# Editing a nanobody against a DUF6922 domain-containing protein

The target was a bacterial DUF6922 domain-containing protein, possibly a single domain of it, and the binder was a nanobody (VHH).

Target sequence: MTKLLKKLFWETNADNINLKKNANQVIEKILELGDIEHVKWMQQNYPQDQVTKVLISSRNLSRRSANFWADYFQVPKNNVICLIRQLQKTQKVLWPY

Starting nanobody: QVQLVESGGGSVQPGESLRLSCQASGRLSDFIGVAWYRQAPGKQRELVARILIDGTTRYGDSAWGRFTISRDNTRNTVYLQMTSLNVEDTAVYYCNGLIIRRRGRLEPYHYWGRGTQVTVSS

The predicted pose of the binder on its target:
Amino acid sequence: MTKLLKKLFWETNADNINLKKNANQVIEKILELGDIEHVKWMQQNYPQDQVTKVLISSRNLSRRSANFWADYFQVPKNNVICLIRQLQKTQKVLWPY
Amino acid sequence: QVQLVESGGGSVQPGESLRLSCQASGRLSDFIGVAWYRQAPGKQRELVARILIDGTTRYGDSAWGRFTISRDNTRNTVYLQMTSLNVEDTAVYYCNGLIIRRRGRLEPYHYWGRGTQVTVSS
Repeated sequence: MTKLLKKLFWETNADNINLKKNANQVIEKILELGDIEHVKWMQQNYPQDQVTKVLISSRNLSRRSANFWADYFQVPKNNVICLIRQLQKTQKVLWPY
Repeated sequence: QVQLVESGGGSVQPGESLRLSCQASGRLSDFIGVAWYRQAPGKQRELVARILIDGTTRYGDSAWGRFTISRDNTRNTVYLQMTSLNVEDTAVYYCNGLIIRRRGRLEPYHYWGRGTQVTVSS
């Protein structure tokens, strides 16, 4: 477990996190709480398909984080469990007009 | 404070090429994405091209097939190579850098450059 990742797992015993077995948990934590260095690490260490699968299927992302990453990865928001019901009036375009 | 400075604009004739540059005062790799926008007189600002931190690109409809976005982290610069220019490409071209901030929650923030004028006229 790298020093970078240990900060994200403060409430979990970080020594028990296996980066291969627990990849989805690591990705989910980075999507919710990671800074730019966590995101760079995630994209170097996990395929984008795995990242977007976590985005789609997670029940633990905040709506704010799920909305941002759906726009960023161009994942249809109707596919994202955390977003399925209620973003029609509050949806924002990631790239401004 | 981060600044984005565009350069490479100018006046050209239809069919010619230009290369725009966007240089960041901080590390370019601190942006999760960088984009070029343009705004013609009397029109809304529109996306021309974007490049994400993993190198993934997307092009607006008006740019497709003629323009190429690229990133050079060693020169701290994002480029827009424009070819086969026509009069409809006349606009101010803006660089936009996206960062994520954490202020108790995820907060995206956009930095904008001042723009560089591109004029295509015969």

The target site was mostly helical, with hydrophobic L33, I36, V39, F68, W69 and Y72 among polar E32, K40, Q43, Q48 and R64. Loops added G34, D35 and Q74.

All complexes were modeled, so structures and outcomes alike are predictions, not measurements. Numbering is sequential along each chain. Every edit was made in the nanobody, on the best design so far, called the template.

## Design 1: L106Q

L106 in CDR3 lay against target F68 and W69, with a backbone hydrogen bond to target R64. Swapped into the template, L106Q greatly impaired predicted binding and was dropped. The complex could not be modeled reliably, but a polar amide probably suited those aromatic rings less than leucine.

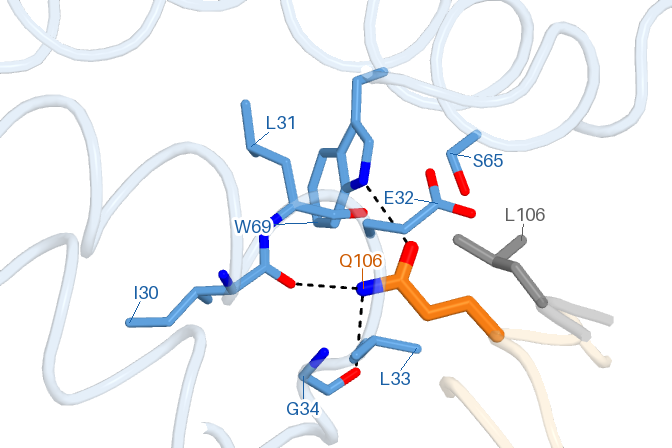
L106Q near target L31, E32, S65 and W69, with the old side chain gray, the new one orange and target residues blue. Throughout, dashed lines are the polar contacts of just the one model drawn; a bond that most other predictions lack is treated as absent in the text.

## Design 2: D54S

D54 in CDR2 rested on target Q43. With D54S, predicted binding was essentially unaffected, and the template stayed. Serine kept that contact, suggesting it needed no negative charge.

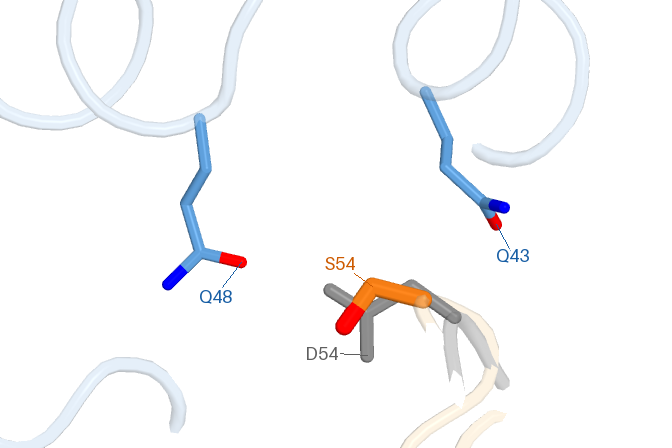
D54S beside target Q43 and Q48.

## Design 3: I53T/R105N

I53 in CDR2 touched target I36 and K40, while R105 in CDR3 lay against the similarly charged target R64. When I53T/R105N was applied, modeled binding weakened sharply, and both edits were discarded. No dependable pose emerged. Threonine may have made a nonpolar contact too polar, or asparagine may have been too short; their effects could not be separated.

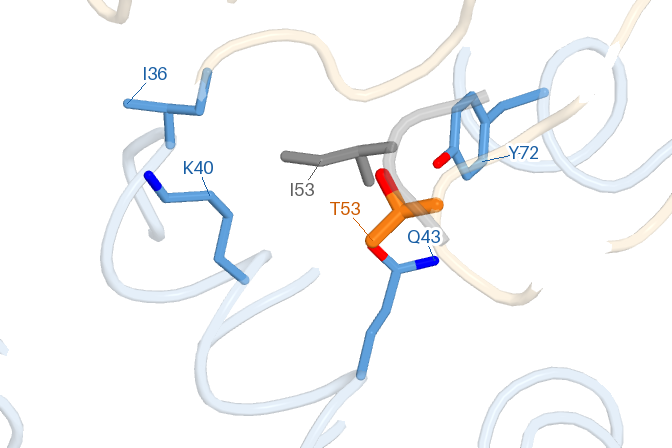
I53T among target I36, K40, Q43 and Y72.

## Design 4: R102Y/R105Q

R102 in CDR3 hydrogen-bonded to the backbone of target E32 and G34 and touched target L33; R105 adjoined target R64. The pair was computed to be roughly affinity-neutral and was not kept. Y102 retained the L33 contact without the hydrogen bonds, Q105 hydrogen-bonded to R64, and nanobody I53 reached target Q43. Relief of charge repulsion may have offset the lost bonds.

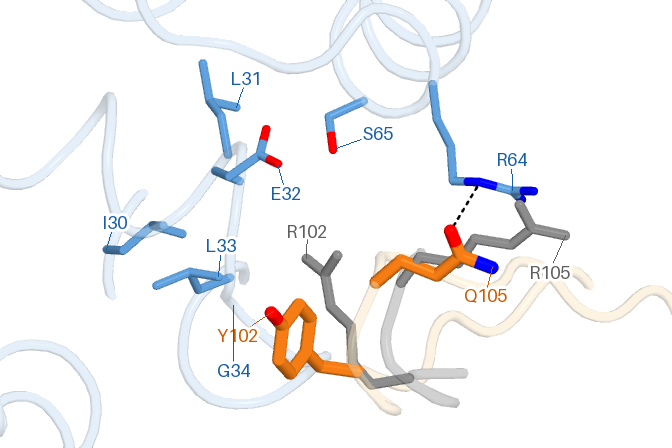
R102Y/R105Q near target E32, L33, G34 and R64.

## Design 5: L106V/E107Q

L106 covered target F68 and W69, while its neighbor E107 only grazed target R64. The predicted interaction with the L106V/E107Q variant suffered badly, leaving the template unchanged. Its pose was uncertain. Valine may have fallen short of the rings, though removing a negative charge near R64 could also have mattered.

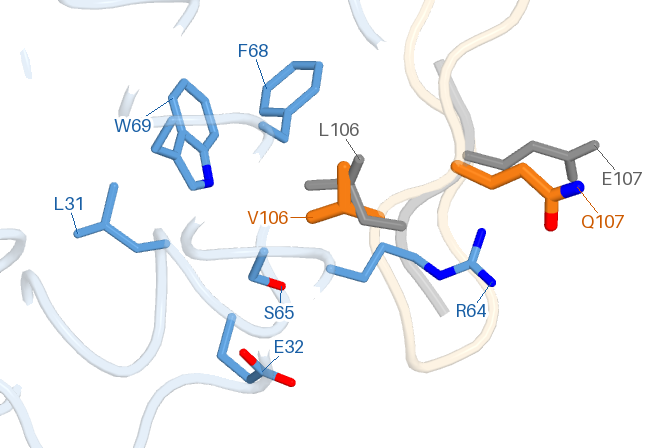
L106V/E107Q near target R64, F68 and W69.

## Design 6: I32F/D54S

I32 in CDR1 nestled against target I36, W69 and Y72, with a backbone hydrogen bond to Y72; D54 touched target Q43. In the template, I32F/D54S impaired predicted binding and was rejected. No trustworthy pose was found. Since D54S alone had been neutral, the likely cause was phenylalanine crowding a space that fitted isoleucine.

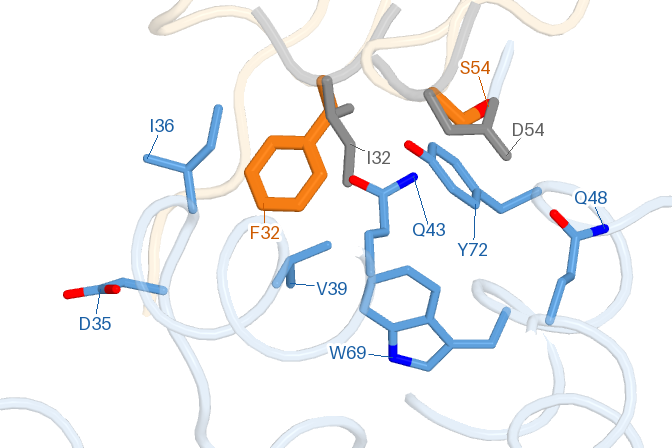
I32F/D54S with target I36, Q43, W69 and Y72.

## Design 7: I53V

I53 lay against target I36 and K40. With I53V, predicted binding improved, and this became the template. V53 kept K40, gave up I36 and made a backbone hydrogen bond to target Y72. Nanobody L52 gained contact with target F73 and nanobody R58 hydrogen-bonded to target Q48, while nanobody I32 lost target I36. A smaller, still nonpolar side chain plausibly let CDR2 settle closer.

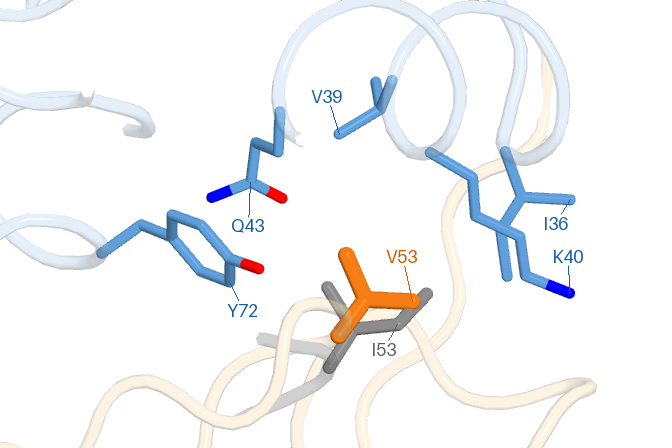
I53V among target I36, V39, K40 and Y72.

## Design 8: L106P

L106 still lay on target F68 and W69. Applying L106P weakened modeled binding severely, so leucine stayed. The variant could not be placed with confidence. Proline has less reach and restricts the backbone, and this result, like the glutamine and valine variants, suggested a need for leucine's nonpolar length.

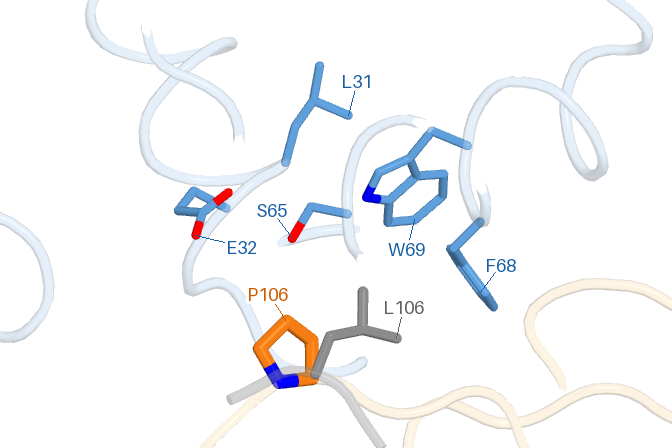
L106P near target S65, F68 and W69.

## Design 9: I100Y

I100 in CDR3 touched target D35 and F68. I100Y was predicted to be strongly affinity-reducing and was dropped. The pose was unresolved, but tyrosine's ring and hydroxyl were probably too bulky for this spot.

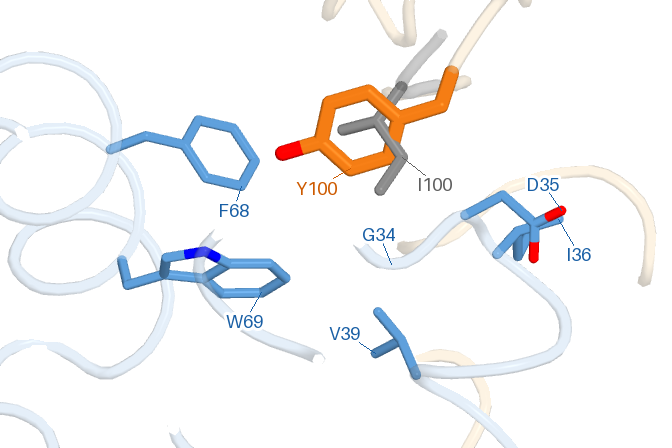
I100Y laid onto the template's pose, near target D35, F68 and W69.

## Design 10: D54N

D54 rested on target Q43. The computed interaction with the D54N variant suffered, and aspartate was retained. N54 hydrogen-bonded to target Q43 and Q48, but nanobody R50 lost a hydrogen bond to the target D71 backbone and nanobody L52 left target F73. Nanobody I32 traded target V39 for I36 and F68, and nanobody D30 approached the like-charged target E37. Because uncharged serine had been tolerated, this rearrangement seemed a likelier cause than lost charge.

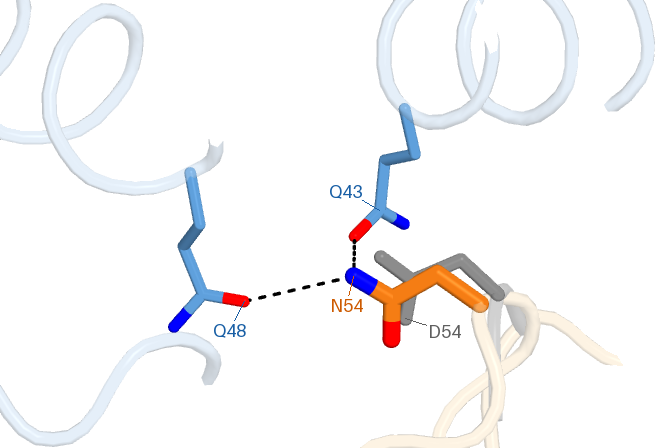
D54N beside target Q43 and Q48.

## Design 11: T56S/R102E

T56 in CDR2 only brushed target Q48, while R102 touched target L33 and G34 and hydrogen-bonded to the E32 and G34 backbone. Swapped in together, T56S/R102E greatly impaired predicted binding and were set aside. No reliable pose resulted. Neutral tyrosine had been tolerated at 102 in design 4, so a negative charge near target E32 and D35 was a plausible problem, though it was not tested alone.

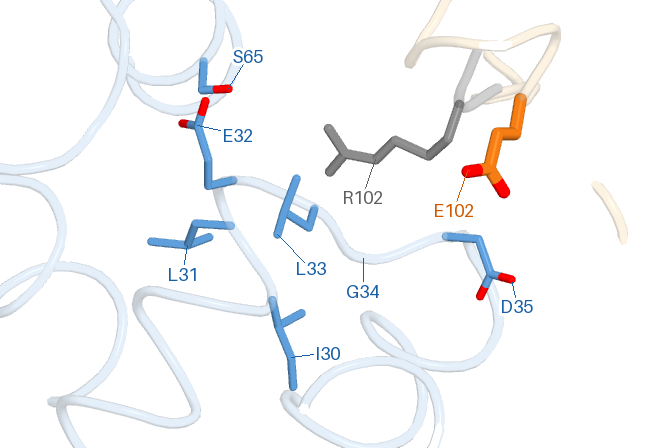
R102E laid onto the template's pose, near target E32, L33, G34 and D35.

## Design 12: G33A/T56S

G33 in CDR1 grazed target Y72, and T56 grazed target Q48. For G33A/T56S, predicted binding improved, and both entered the template. A33 still only skimmed Y72, and S56 had no lasting target contact. Nanobody R58 switched its hydrogen bond from target Q48 to Q74. Nanobody I32 regained target I36, L52 left target F73, and D30 neared target E37.

These contacts did not clearly explain the gain. Alanine may have steadied CDR1, but neither edit was isolated. The tolerance of S56 also pointed toward R102E as the trouble in design 11.

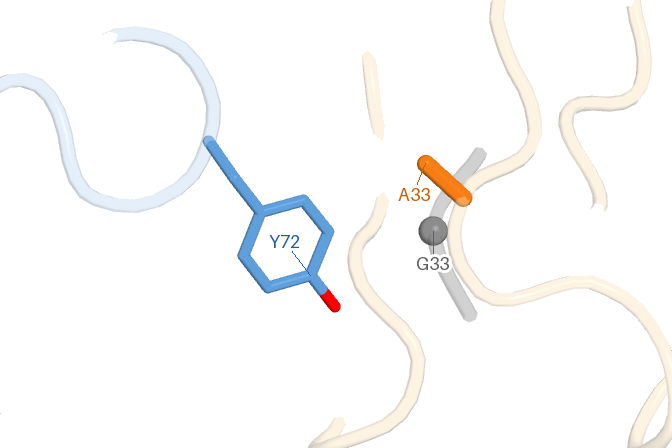
G33A beside target Y72.

## Design 13: R58P

R58 in CDR2 lay against target Q74 and hydrogen-bonded to it. With R58P applied, modeled binding persisted about unchanged, and the edit was not adopted. Proline touched Q74 without the bond. Nanobody R102 gained a hydrogen bond to the target L33 backbone, D30 moved away from target E37, and I32 lost target I36. Arginine thus appeared dispensable here.

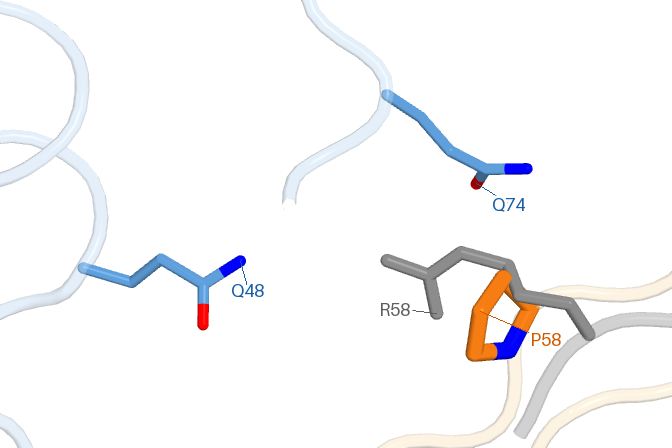
R58P near target Q48 and Q74.

## Design 14: F31L

F31 in CDR1 made only glancing contact with target I36. F31L was computed to be about affinity-neutral, so the template stood. Leucine was equally peripheral, which probably explained the tolerance. Nearby shifts brought no net gain: nanobody A33, L52 and D54 engaged target Y72, F73 and Q48, respectively, while nanobody I32 lost target I36 and R58 lost its hydrogen bond to target Q74.

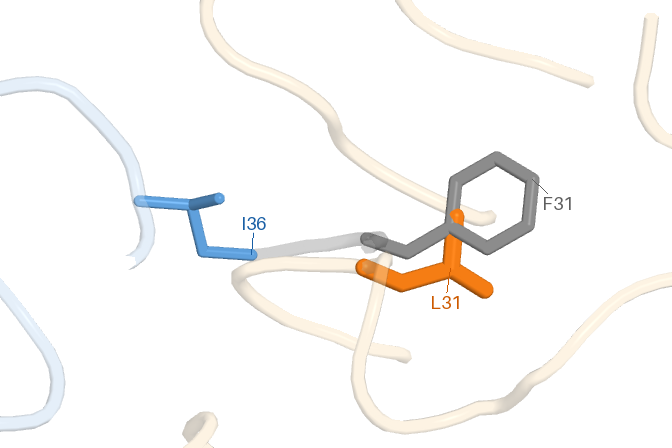
F31L beside target I36.

## Design 15: I32T

I32 sat against target I36, F68, W69 and Y72, its backbone hydrogen-bonded to Y72. The predicted interaction with the I32T variant suffered heavily, and isoleucine remained. The pose was unreliable. Threonine is also beta-branched but smaller and polar, so, taken with I32F, this spot seemed to need both the right size and a nonpolar surface.

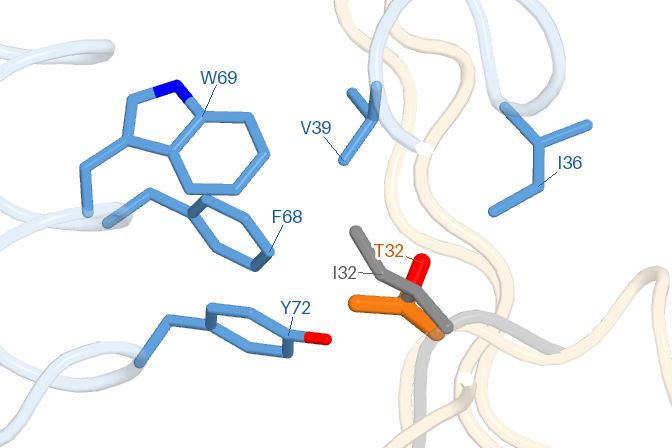
I32T laid onto the template's pose, among target I36, V39, F68, W69 and Y72.

## Design 16: R58N

R58 touched and hydrogen-bonded to target Q74. Swapped into the template, R58N boosted predicted binding and was kept. N58 preserved both interactions, while nanobody I32 lost target I36. A short amide may have held the bond with less loss of flexibility than arginine, whereas proline's side chain could not form it.

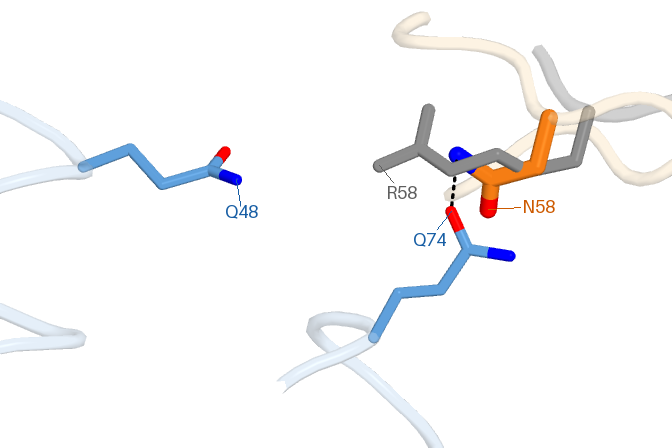
R58N near target Q48 and Q74.

## The final design

Design 16 was the best overall, carrying G33A/I53V/T56S/R58N. Its predicted binding was far better than the starting nanobody's, and its interface was modeled confidently.

Final nanobody: QVQLVESGGGSVQPGESLRLSCQASGRLSDFIAVAWYRQAPGKQRELVARILVDGSTNYGDSAWGRFTISRDNTRNTVYLQMTSLNVEDTAVYYCNGLIIRRRGRLEPYHYWGRGTQVTVSS

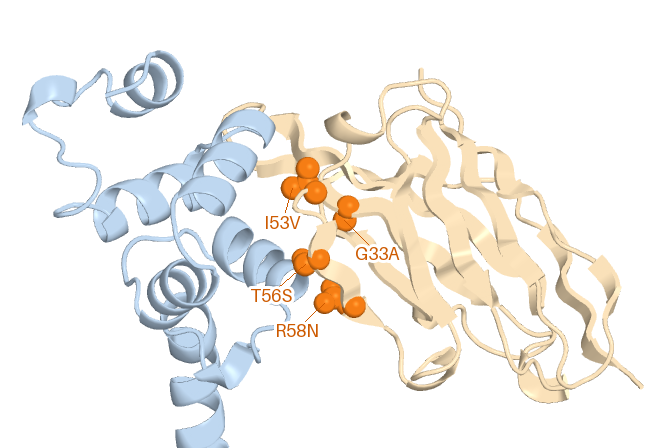
The final complex, with the target pale blue, the nanobody pale orange and side chains that differ from the start as orange spheres.

## What the target wanted

The predictions favored aliphatic side chains against the target's aromatic patch of F68, W69 and Y72. Nanobody I32, I100 and L106 carried this core, flanked by L52, L98 and P108. Variants that put polar residues, aromatic rings or shorter side chains at the core positions all fared worse.

In CDR2, the models preferred a small nonpolar valine at 53, against target K40 and Y72, and a short amide at 58, facing target Q74. Position 54 accepted aspartate or serine, but asparagine lowered predicted binding despite its new hydrogen bonds. A33 and S56 were favored as a pair.

Nanobody R102 bonded to the target backbone at E32 and G34, where an acidic replacement looked best avoided. The Y102/Q105 pair was tolerated, as was leucine at 31. Overall, the predictions favored leaving the hydrophobic core intact and making modest edits around it.